# Substitutions in a nanobody against a BolA family regulator

The surface covered by this nanobody was a patch of helices and adjoining loops on a BolA family transcriptional regulator from Anaplasmataceae. It combined exposed backbone, polar and charged side chains, and a small hydrophobic area. All structures and binding changes described here were computed predictions rather than observations.

Target sequence: MNITQEIEKKINDAINVHHISVIDESGDHAGHHFVSQSATSHIKLIVVSDDFSNMTSLARHKLIYKILEEEIKLIHAISLNLYTQDEYRLNK

Starting nanobody: QLQLVESGGGLVQAGGSMRLSCAASGTFPILSMGWHRQAPGKQRELVAKIGAASTYYDDSVKGRFTISRDNTKNTVYLQMNSLKVEDTAVYYCAANVIGDGFRDYWGQGTQVTVSS

In silico complex, binder last:
Amino acid sequence: MNITQEIEKKINDAINVHHISVIDESGDHAGHHFVSQSATSHIKLIVVSDDFSNMTSLARHKLIYKILEEEIKLIHAISLNLYTQDEYRLNK
Amino acid sequence: QLQLVESGGGLVQAGGSMRLSCAASGTFPILSMGWHRQAPGKQRELVAKIGAASTYYDDSVKGRFTISRDNTKNTVYLQMNSLKVEDTAVYYCAANVIGDGFRDYWGQGTQVTVSS
Repeated sequence: MNITQEIEKKINDAINVHHISVIDESGDHAGHHFVSQSATSHIKLIVVSDDFSNMTSLARHKLIYKILEEEIKLIHAISLNLYTQDEYRLNK
Repeated sequence: QLQLVESGGGLVQAGGSMRLSCAASGTFPILSMGWHRQAPGKQRELVAKIGAASTYYDDSVKGRFTISRDNTKNTVYLQMNSLKVEDTAVYYCAANVIGDGFRDYWGQGTQVTVSS
């Protein structure tokens, strides 16, 4: 199982997920450069879950980092977009 | 460590009802608790899960099964109504926790048998 599949699995196990998108942005992170690095270096993670309803943005970020603490060691950077269903609908 | 103990399984006629309980013993913060089932020759599948602010049900049990939680007892329940022969399986309680890392814990399972 590659790292993006493992991230998706762990988050789906941990909380009730309405939508999850794990985007490998390894080719895009330097803007104008082609980057030859490990297979996965930059991840954009979008998680939509109503389990975030009573959580601040900081608390949501801390939770996701704790769930993914092993996976984060294997990637260079992760960008988190963490929403409830209502928040996600308003940000489309 | 966290231990999960399921109870409430047994034999029931199709159309009947049964309530499963899963008691968690331990002090770890629990993110979510739920029920999986495994029928003979099939893979284990998620049936229902209760999170901090939401519930999930597999389509095959929606409207028939209800998951609930007693926050004071660290106990989750699965009320199973309108039972069908295809609900026959071993039902496993699972909990996902954050303690010294992210971990999942499983009960030993309880048999539910639905006869026609």

Numbering runs sequentially along each chain rather than by an antibody scheme. At the start, the binder's CDR1 and CDR3 loops lay against target Ala14, Leu63, Lys66 and Ile67, while CDR2 hydrogen-bonded around target Asn16 and Asp51. Each trial was made from, and compared with, the best design so far, called the baseline.

1. Binder Leu31 to Tyr was paired with Ser54 to Met. The leucine had packed against target Leu63 and Ile67, and the serine had hydrogen-bonded to target Asn16 and Asp51. With these substitutions, affinity was predicted to fall sharply. No reliable binding arrangement emerged, perhaps because one or both larger side chains crowded the interface.

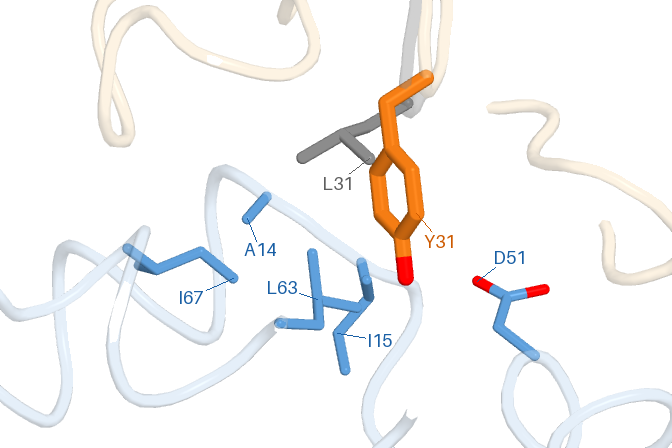
Binder Leu31 (gray) to Tyr (orange), laid onto the earlier pose, with target Ala14, Leu63 and Ile67 in blue. Each close-up shows one of several predicted models, with close polar atoms joined by dashes; the text follows the consensus of the predictions, so the two can differ.

2. Binder Gly101, which had grazed target Glu69, was changed to Asp. Scoring suggested poorer predicted binding, and the baseline stood. Asp101 found no lasting partner, and binder Asn96 lost its hydrogen bond to the target Asp13 backbone. Repulsion from Glu69 may have shifted CDR3.

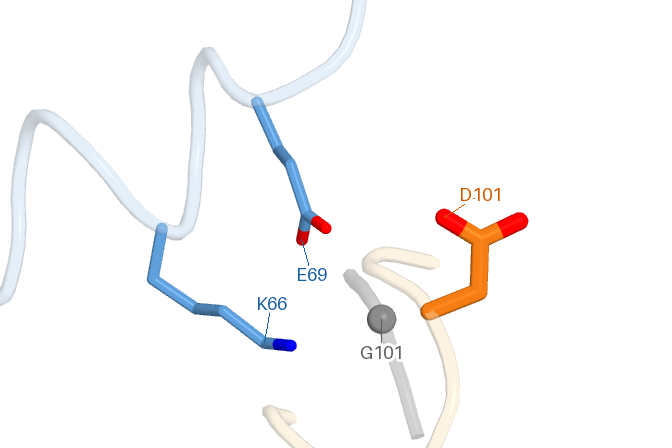
Binder Gly101 to Asp, with target Lys66 and Glu69.

3. Binder Leu31 to Phe came with Tyr56 to Trp. Leu31 had rested on target Leu63 and Ile67, while Tyr56 had only brushed target Asn16. For this variant, modelled binding deteriorated greatly. The nanobody could not be placed with confidence; added bulk at either position was a possible cause.

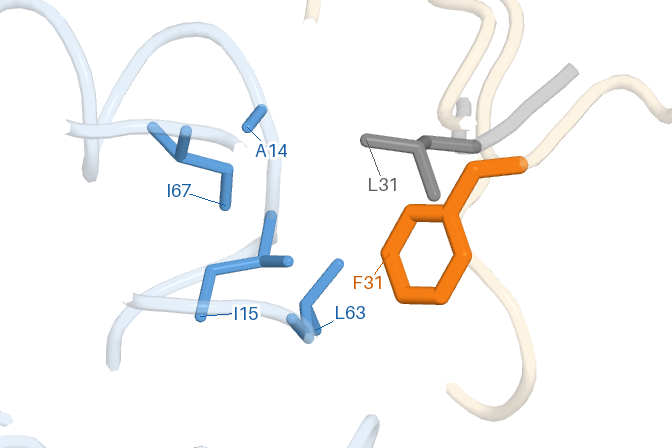
Binder Leu31 to Phe, with target Ala14, Leu63 and Ile67.

4. Binder Ser32 to Asn and Ala53 to Arg altered residues that had hydrogen-bonded to the target Ala14 backbone and to target Asp51, respectively. The predicted outcome was a much less stable complex. Without a dependable structure, neither substitution could be singled out.

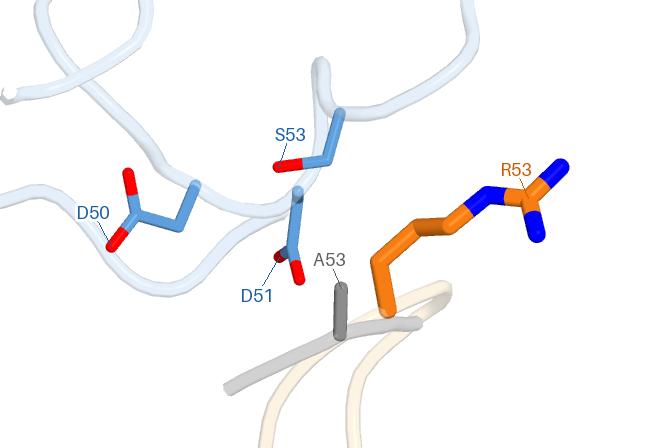
Binder Ala53 to Arg, with target Asp50, Asp51 and Ser53.

5. Binder Lys49 to Phe was combined with Ser54 to Gly. The lysine had hydrogen-bonded to the backbone of target Asn12, Asp13 and Ile15, and the serine to target Asn16 and Asp51. Per the model, recognition was severely impaired. No clear binding mode remained, plausibly because neither replacement offered side-chain hydrogen bonds.

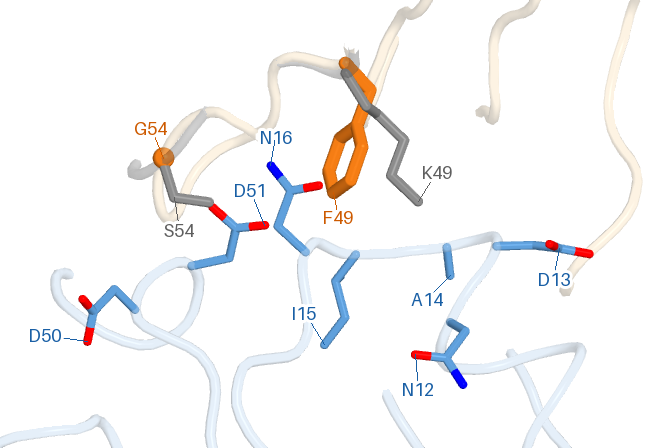
Binder Lys49 to Phe and Ser54 to Gly, laid onto the earlier pose, with target Asn12 through Asn16 and Asp51.

6. Binder Pro29, a CDR1 residue without persistent target contact, was changed to Leu. Affinity was predicted to increase, and this variant became the baseline. Leu29 also made no steady contact, but binder Leu31 gained packing against target Ala14. Removing proline's backbone constraint may have let the loop settle closer.

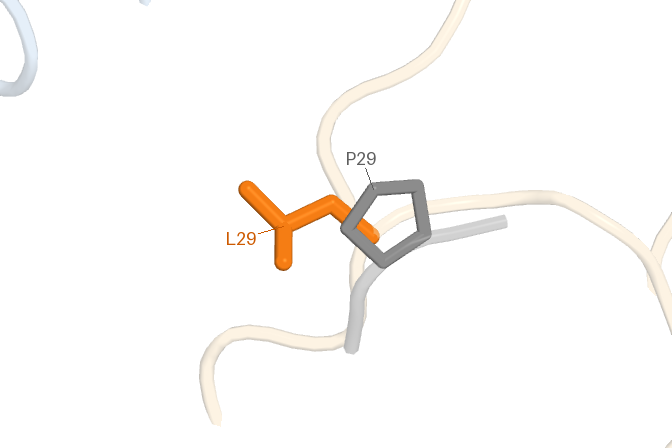
Binder Pro29 to Leu, with no target residue near enough to draw.

7. Binder Ala53, whose backbone had hydrogen-bonded to target Asp51, was changed to Gly. Scoring pointed to far poorer computed binding. That bond survived, but binder Leu31 lost its packing on target Ala14. The contacts hardly explained so large a drop; glycine may have made CDR2 too flexible.

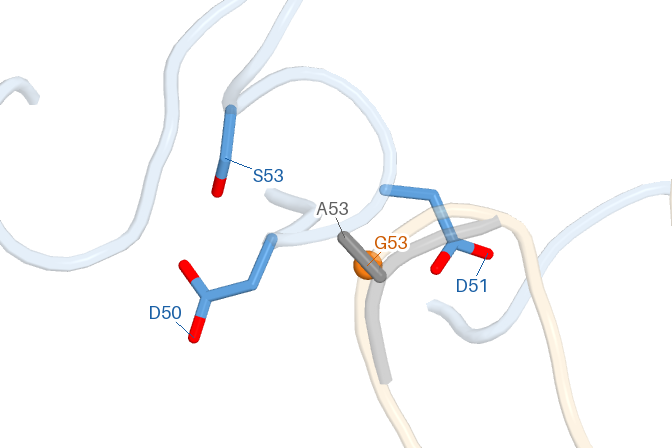
Binder Ala53 to Gly, with target Asp50, Asp51 and Ser53.

8. Binder Leu31 to Gly accompanied Asn96 to Ser. Leu31 had covered target Ala14, Leu63 and Ile67, while Asn96 had lain against target Asp13 and bonded to its backbone. For this variant, predicted binding deteriorated sharply. Ser96 kept the bond, but Gly31 merely grazed Ala14, and binder Ser32 lost its bond to that residue. Binder Ala53 gained packing on target Asp51, and binder Asp104 formed a salt bridge with target Lys9 while nearing the like-charged Asp13. Lost hydrophobic packing was a plausible cost, though it was not isolated.

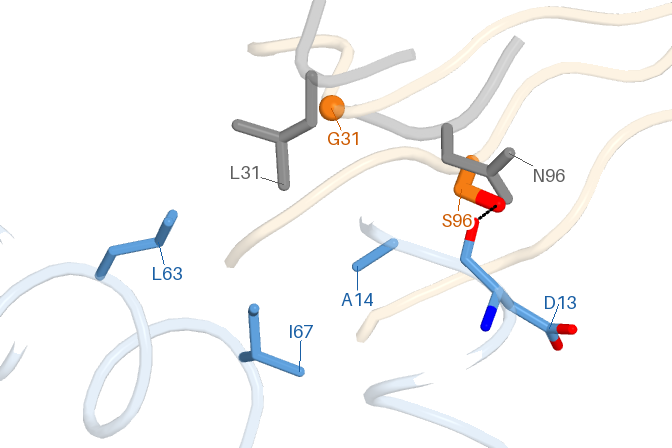
Binder Asn96 to Ser and Leu31 to Gly, with target Asp13, Ala14, Leu63 and Ile67.

9. Binder Lys49 to Glu was tried with Ala52 to Lys. Lys49 had bonded to the target backbone and rested against target Asn16; the Ala52 backbone had bonded to target Asp51. The computed outcome was strong destabilization, with no trustworthy placement. Glutamate cannot donate hydrogen bonds to backbone carbonyls, which may have contributed.

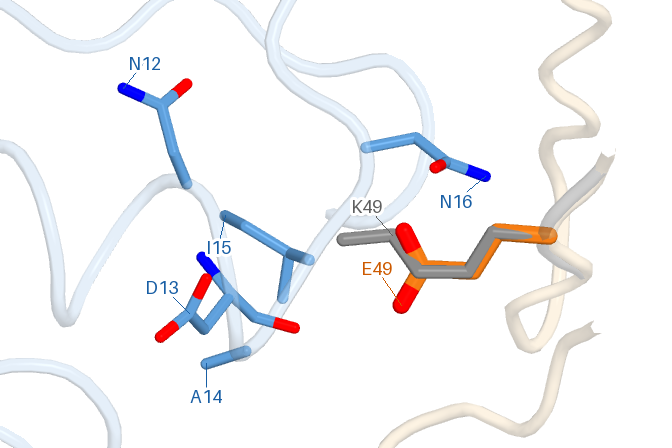
Binder Lys49 to Glu, laid onto the earlier pose, with target Asn12 through Asn16.

10. Binder Lys49, the partner of the backbone at target Asn12, Asp13 and Ile15, was changed to Ala alone. Per the model, recognition suffered badly, and no convincing complex formed. Lysine's length and ammonium group probably let it reach and satisfy several carbonyls at once, which a methyl group could not do.

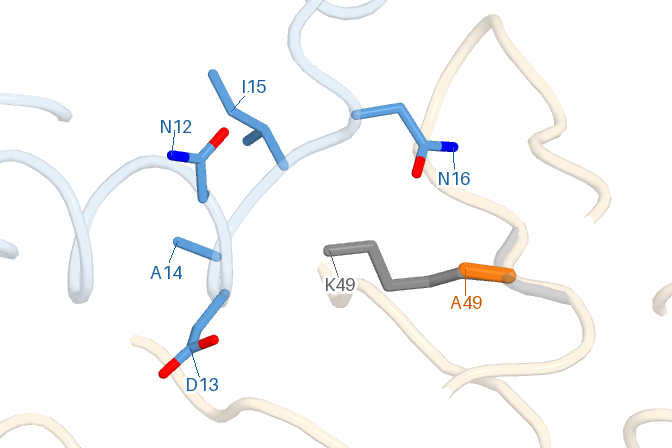
Binder Lys49 to Ala, laid onto the earlier pose, with target Asn12 through Asn16.

11. Binder Ser32 to Thr joined Ala52 to Val. Ser32 had bonded to the backbone of target Asp13 and Ala14, and the Ala52 backbone to target Asp51. With this pair, affinity was expected to drop steeply. The nanobody's position became uncertain. Both replacements branch near the backbone, where room may have been scarce.

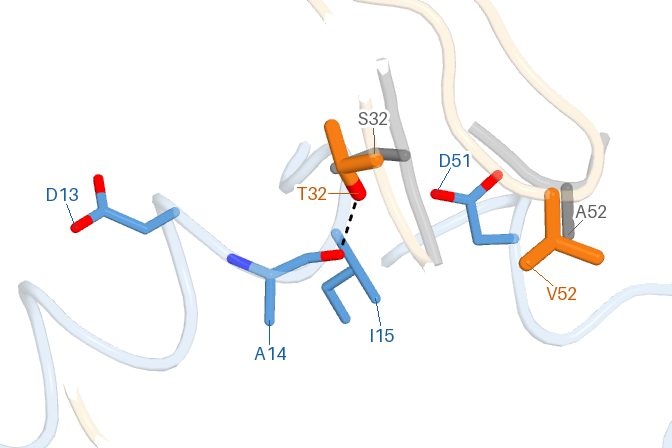
Binder Ser32 to Thr and Ala52 to Val, with target Asp13, Ala14 and Asp51.

12. Binder Ser32 to Asp and Ala52 to Gly changed the same partners of target Asp13, Ala14 and Asp51. Scoring suggested much poorer predicted binding, without a reliable arrangement. A carboxylate facing backbone carbonyls, a looser CDR2, or both could have been responsible.

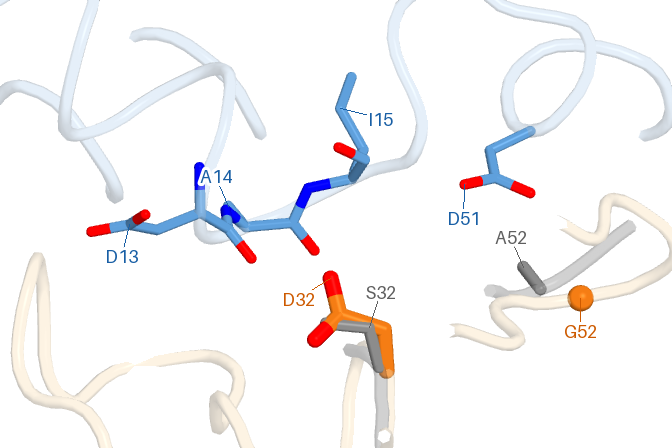
Binder Ser32 to Asp and Ala52 to Gly, laid onto the earlier pose, with target Asp13, Ala14 and Asp51.

13. Binder Ser54 was changed to Arg. Both its backbone and its hydroxyl had bonded to target Asn16 and Asp51. For this variant, computed binding deteriorated severely, leaving no credible complex. Although arginine complements aspartate in charge, it was probably too long to reproduce serine's close hydrogen bonds.

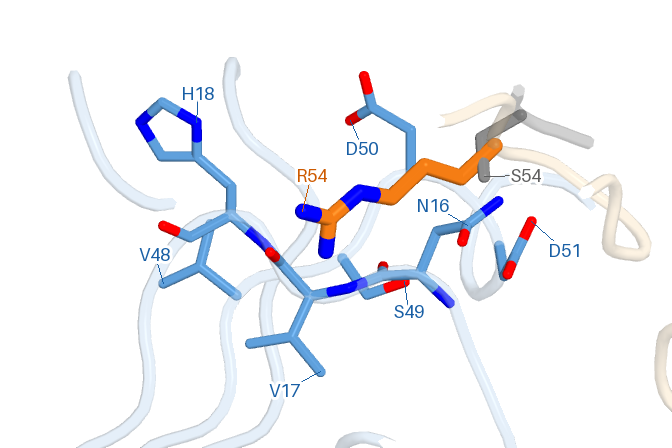
Binder Ser54 to Arg, laid onto the earlier pose, with target Asn16, Asp50 and Asp51.

14. Binder Gly51 to Ala was paired with Ala53 to Tyr. Gly51 had brushed target Asn16 and Asp51, and the Ala53 backbone had bonded to the latter. The predicted outcome was a more stable complex, and both substitutions entered the baseline. Tyr53 kept the backbone bond, lay across target Asp51, Ser53 and Asn54, and hydrogen-bonded to Asn54. Ala51 made only light contacts, now including target Ile15, while binder Lys49 lost its packing on Asn16. The added aromatic surface may have helped, but the two substitutions were not tested separately.

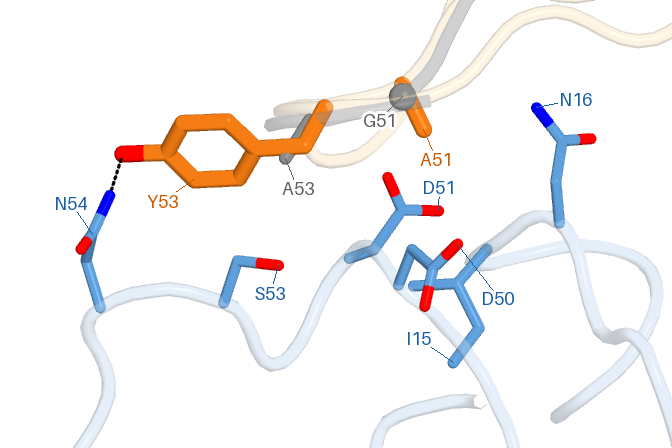
Binder Ala53 to Tyr and Gly51 to Ala, with target Asn16, Asp51, Ser53 and Asn54.

15. Binder Ser54 to Gly came with Thr55 to Val. Ser54 had bonded to target Asn16 and Asp51 and packed against Asn16, which Thr55 had only skimmed. Per the model, recognition was greatly impaired, and no well-defined complex remained. Loss of the serine hydroxyl was a reasonable explanation, though Val55 could have contributed.

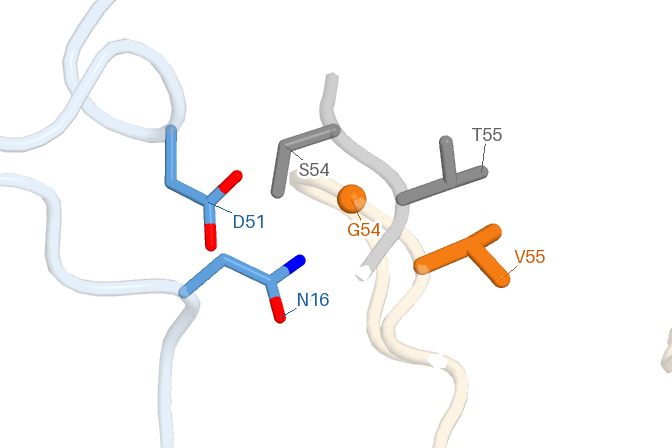
Binder Ser54 to Gly and Thr55 to Val, with target Asn16 and Asp51.

16. Binder Asp104, which had no consistent target contact in the baseline, was changed to Lys. With this substitution, affinity was predicted to rise, and it was carried forward. Lys104 packed against target Asp13 and formed a salt bridge with it. The longer, positive side chain probably suited this acidic neighbour in both reach and charge.

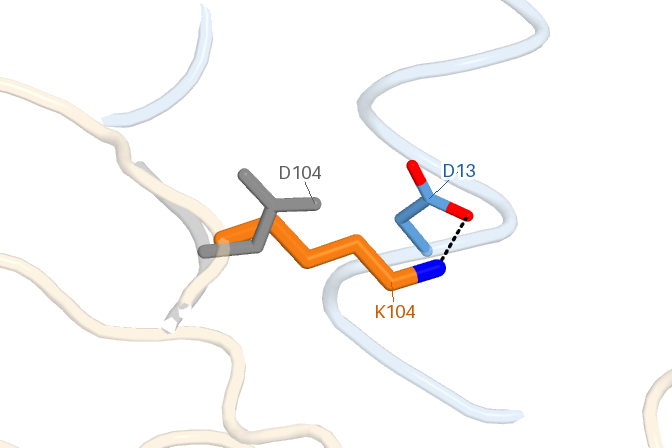
Binder Asp104 to Lys, with target Asp13.

17. Binder Lys49 to Thr accompanied Gly99 to Tyr. Lys49 had bonded to the backbone of target Asn12, Asp13 and Ile15, while Gly99 had lightly met target Lys66. Scoring indicated far poorer modelled binding, with no dependable placement. Threonine was probably too short to replace lysine, as alanine had been; the effect of Tyr99 remained unresolved.

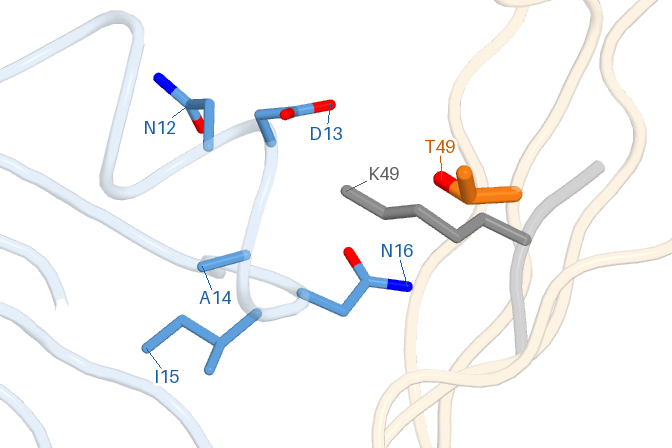
Binder Lys49 to Thr, with target Asn12 through Asn16.

18. Binder Asn96, which had packed against target Asp13 and bonded to its backbone, was changed to Tyr. For this variant, predicted binding deteriorated. Tyr96 retained the packing but lost the bond. Binder Lys104 also lost its salt bridge, and binder Tyr53 its packing on target Asn54, suggesting that the ring had shifted the interface.

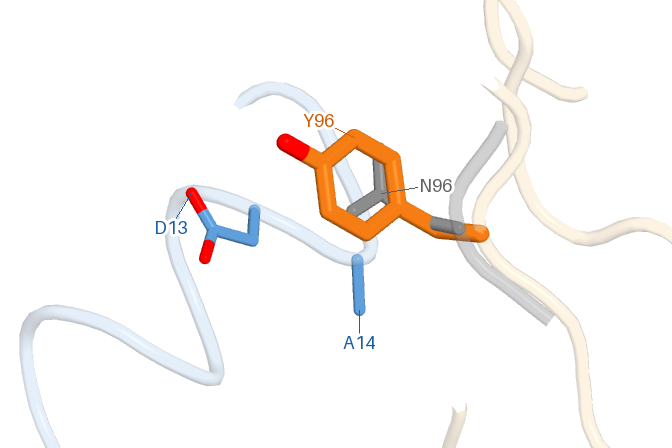
Binder Asn96 to Tyr, with target Asp13 and Ala14.

19. Binder Asn96 to Leu replaced the same partner of target Asp13. The computed outcome was a greatly destabilized complex whose geometry could not be trusted. Leucine resembles asparagine in size, so the missing polar amide probably mattered. The contacts did not explain why tyrosine had been less damaging.

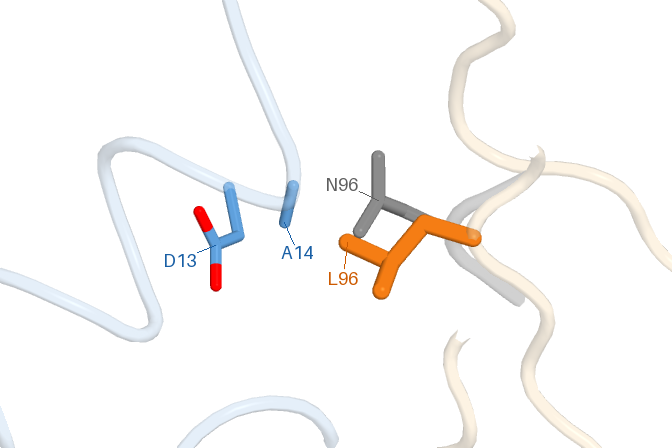
Binder Asn96 to Leu, with target Asp13 and Ala14.

The best design was the baseline from trial 16, carrying Pro29 to Leu, Gly51 to Ala, Ala53 to Tyr and Asp104 to Lys. Its predicted binding was far better than that of the starting nanobody, and its interface was modelled with confidence.

Final nanobody: QLQLVESGGGLVQAGGSMRLSCAASGTFLILSMGWHRQAPGKQRELVAKIAAYSTYYDDSVKGRFTISRDNTKNTVYLQMNSLKVEDTAVYYCAANVIGDGFRKYWGQGTQVTVSS

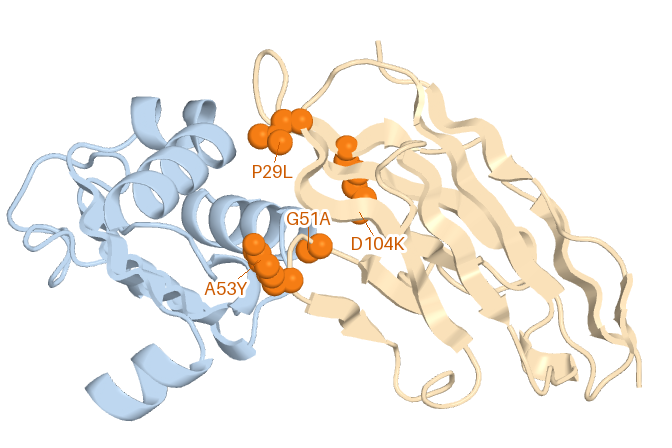
The final complex, with the target pale blue, the binder pale orange and side chains differing from the start as orange spheres.

Overall, the predictions favored a binder that offered hydrogen bonds to the target backbone between Asn12 and Ile15, through a long, positive Lys49 and compact, polar Ser32 and Asn96. They also favored a small hydroxyl side chain at binder position 54, bridging target Asn16 and Asp51. Binder Leu31, Ile98 and Phe102 supplied hydrophobic packing around target Ile67, although the last two were never varied. Around this core, the preferred binder had Leu29 in CDR1, Ala51 together with an aromatic Tyr53 beside the target's Asp51 to Asn54 stretch, and a positive Lys104 facing target Asp13.

The predictions disfavored shortening binder Lys49 and placing glycine at binder position 53, arginine at 54, leucine or tyrosine at 96, or aspartate at 101. Every variant that altered binder Leu31, Ser32 or Ala52 also fared much worse, but those positions were changed only in paired substitutions, so their individual requirements remained less certain.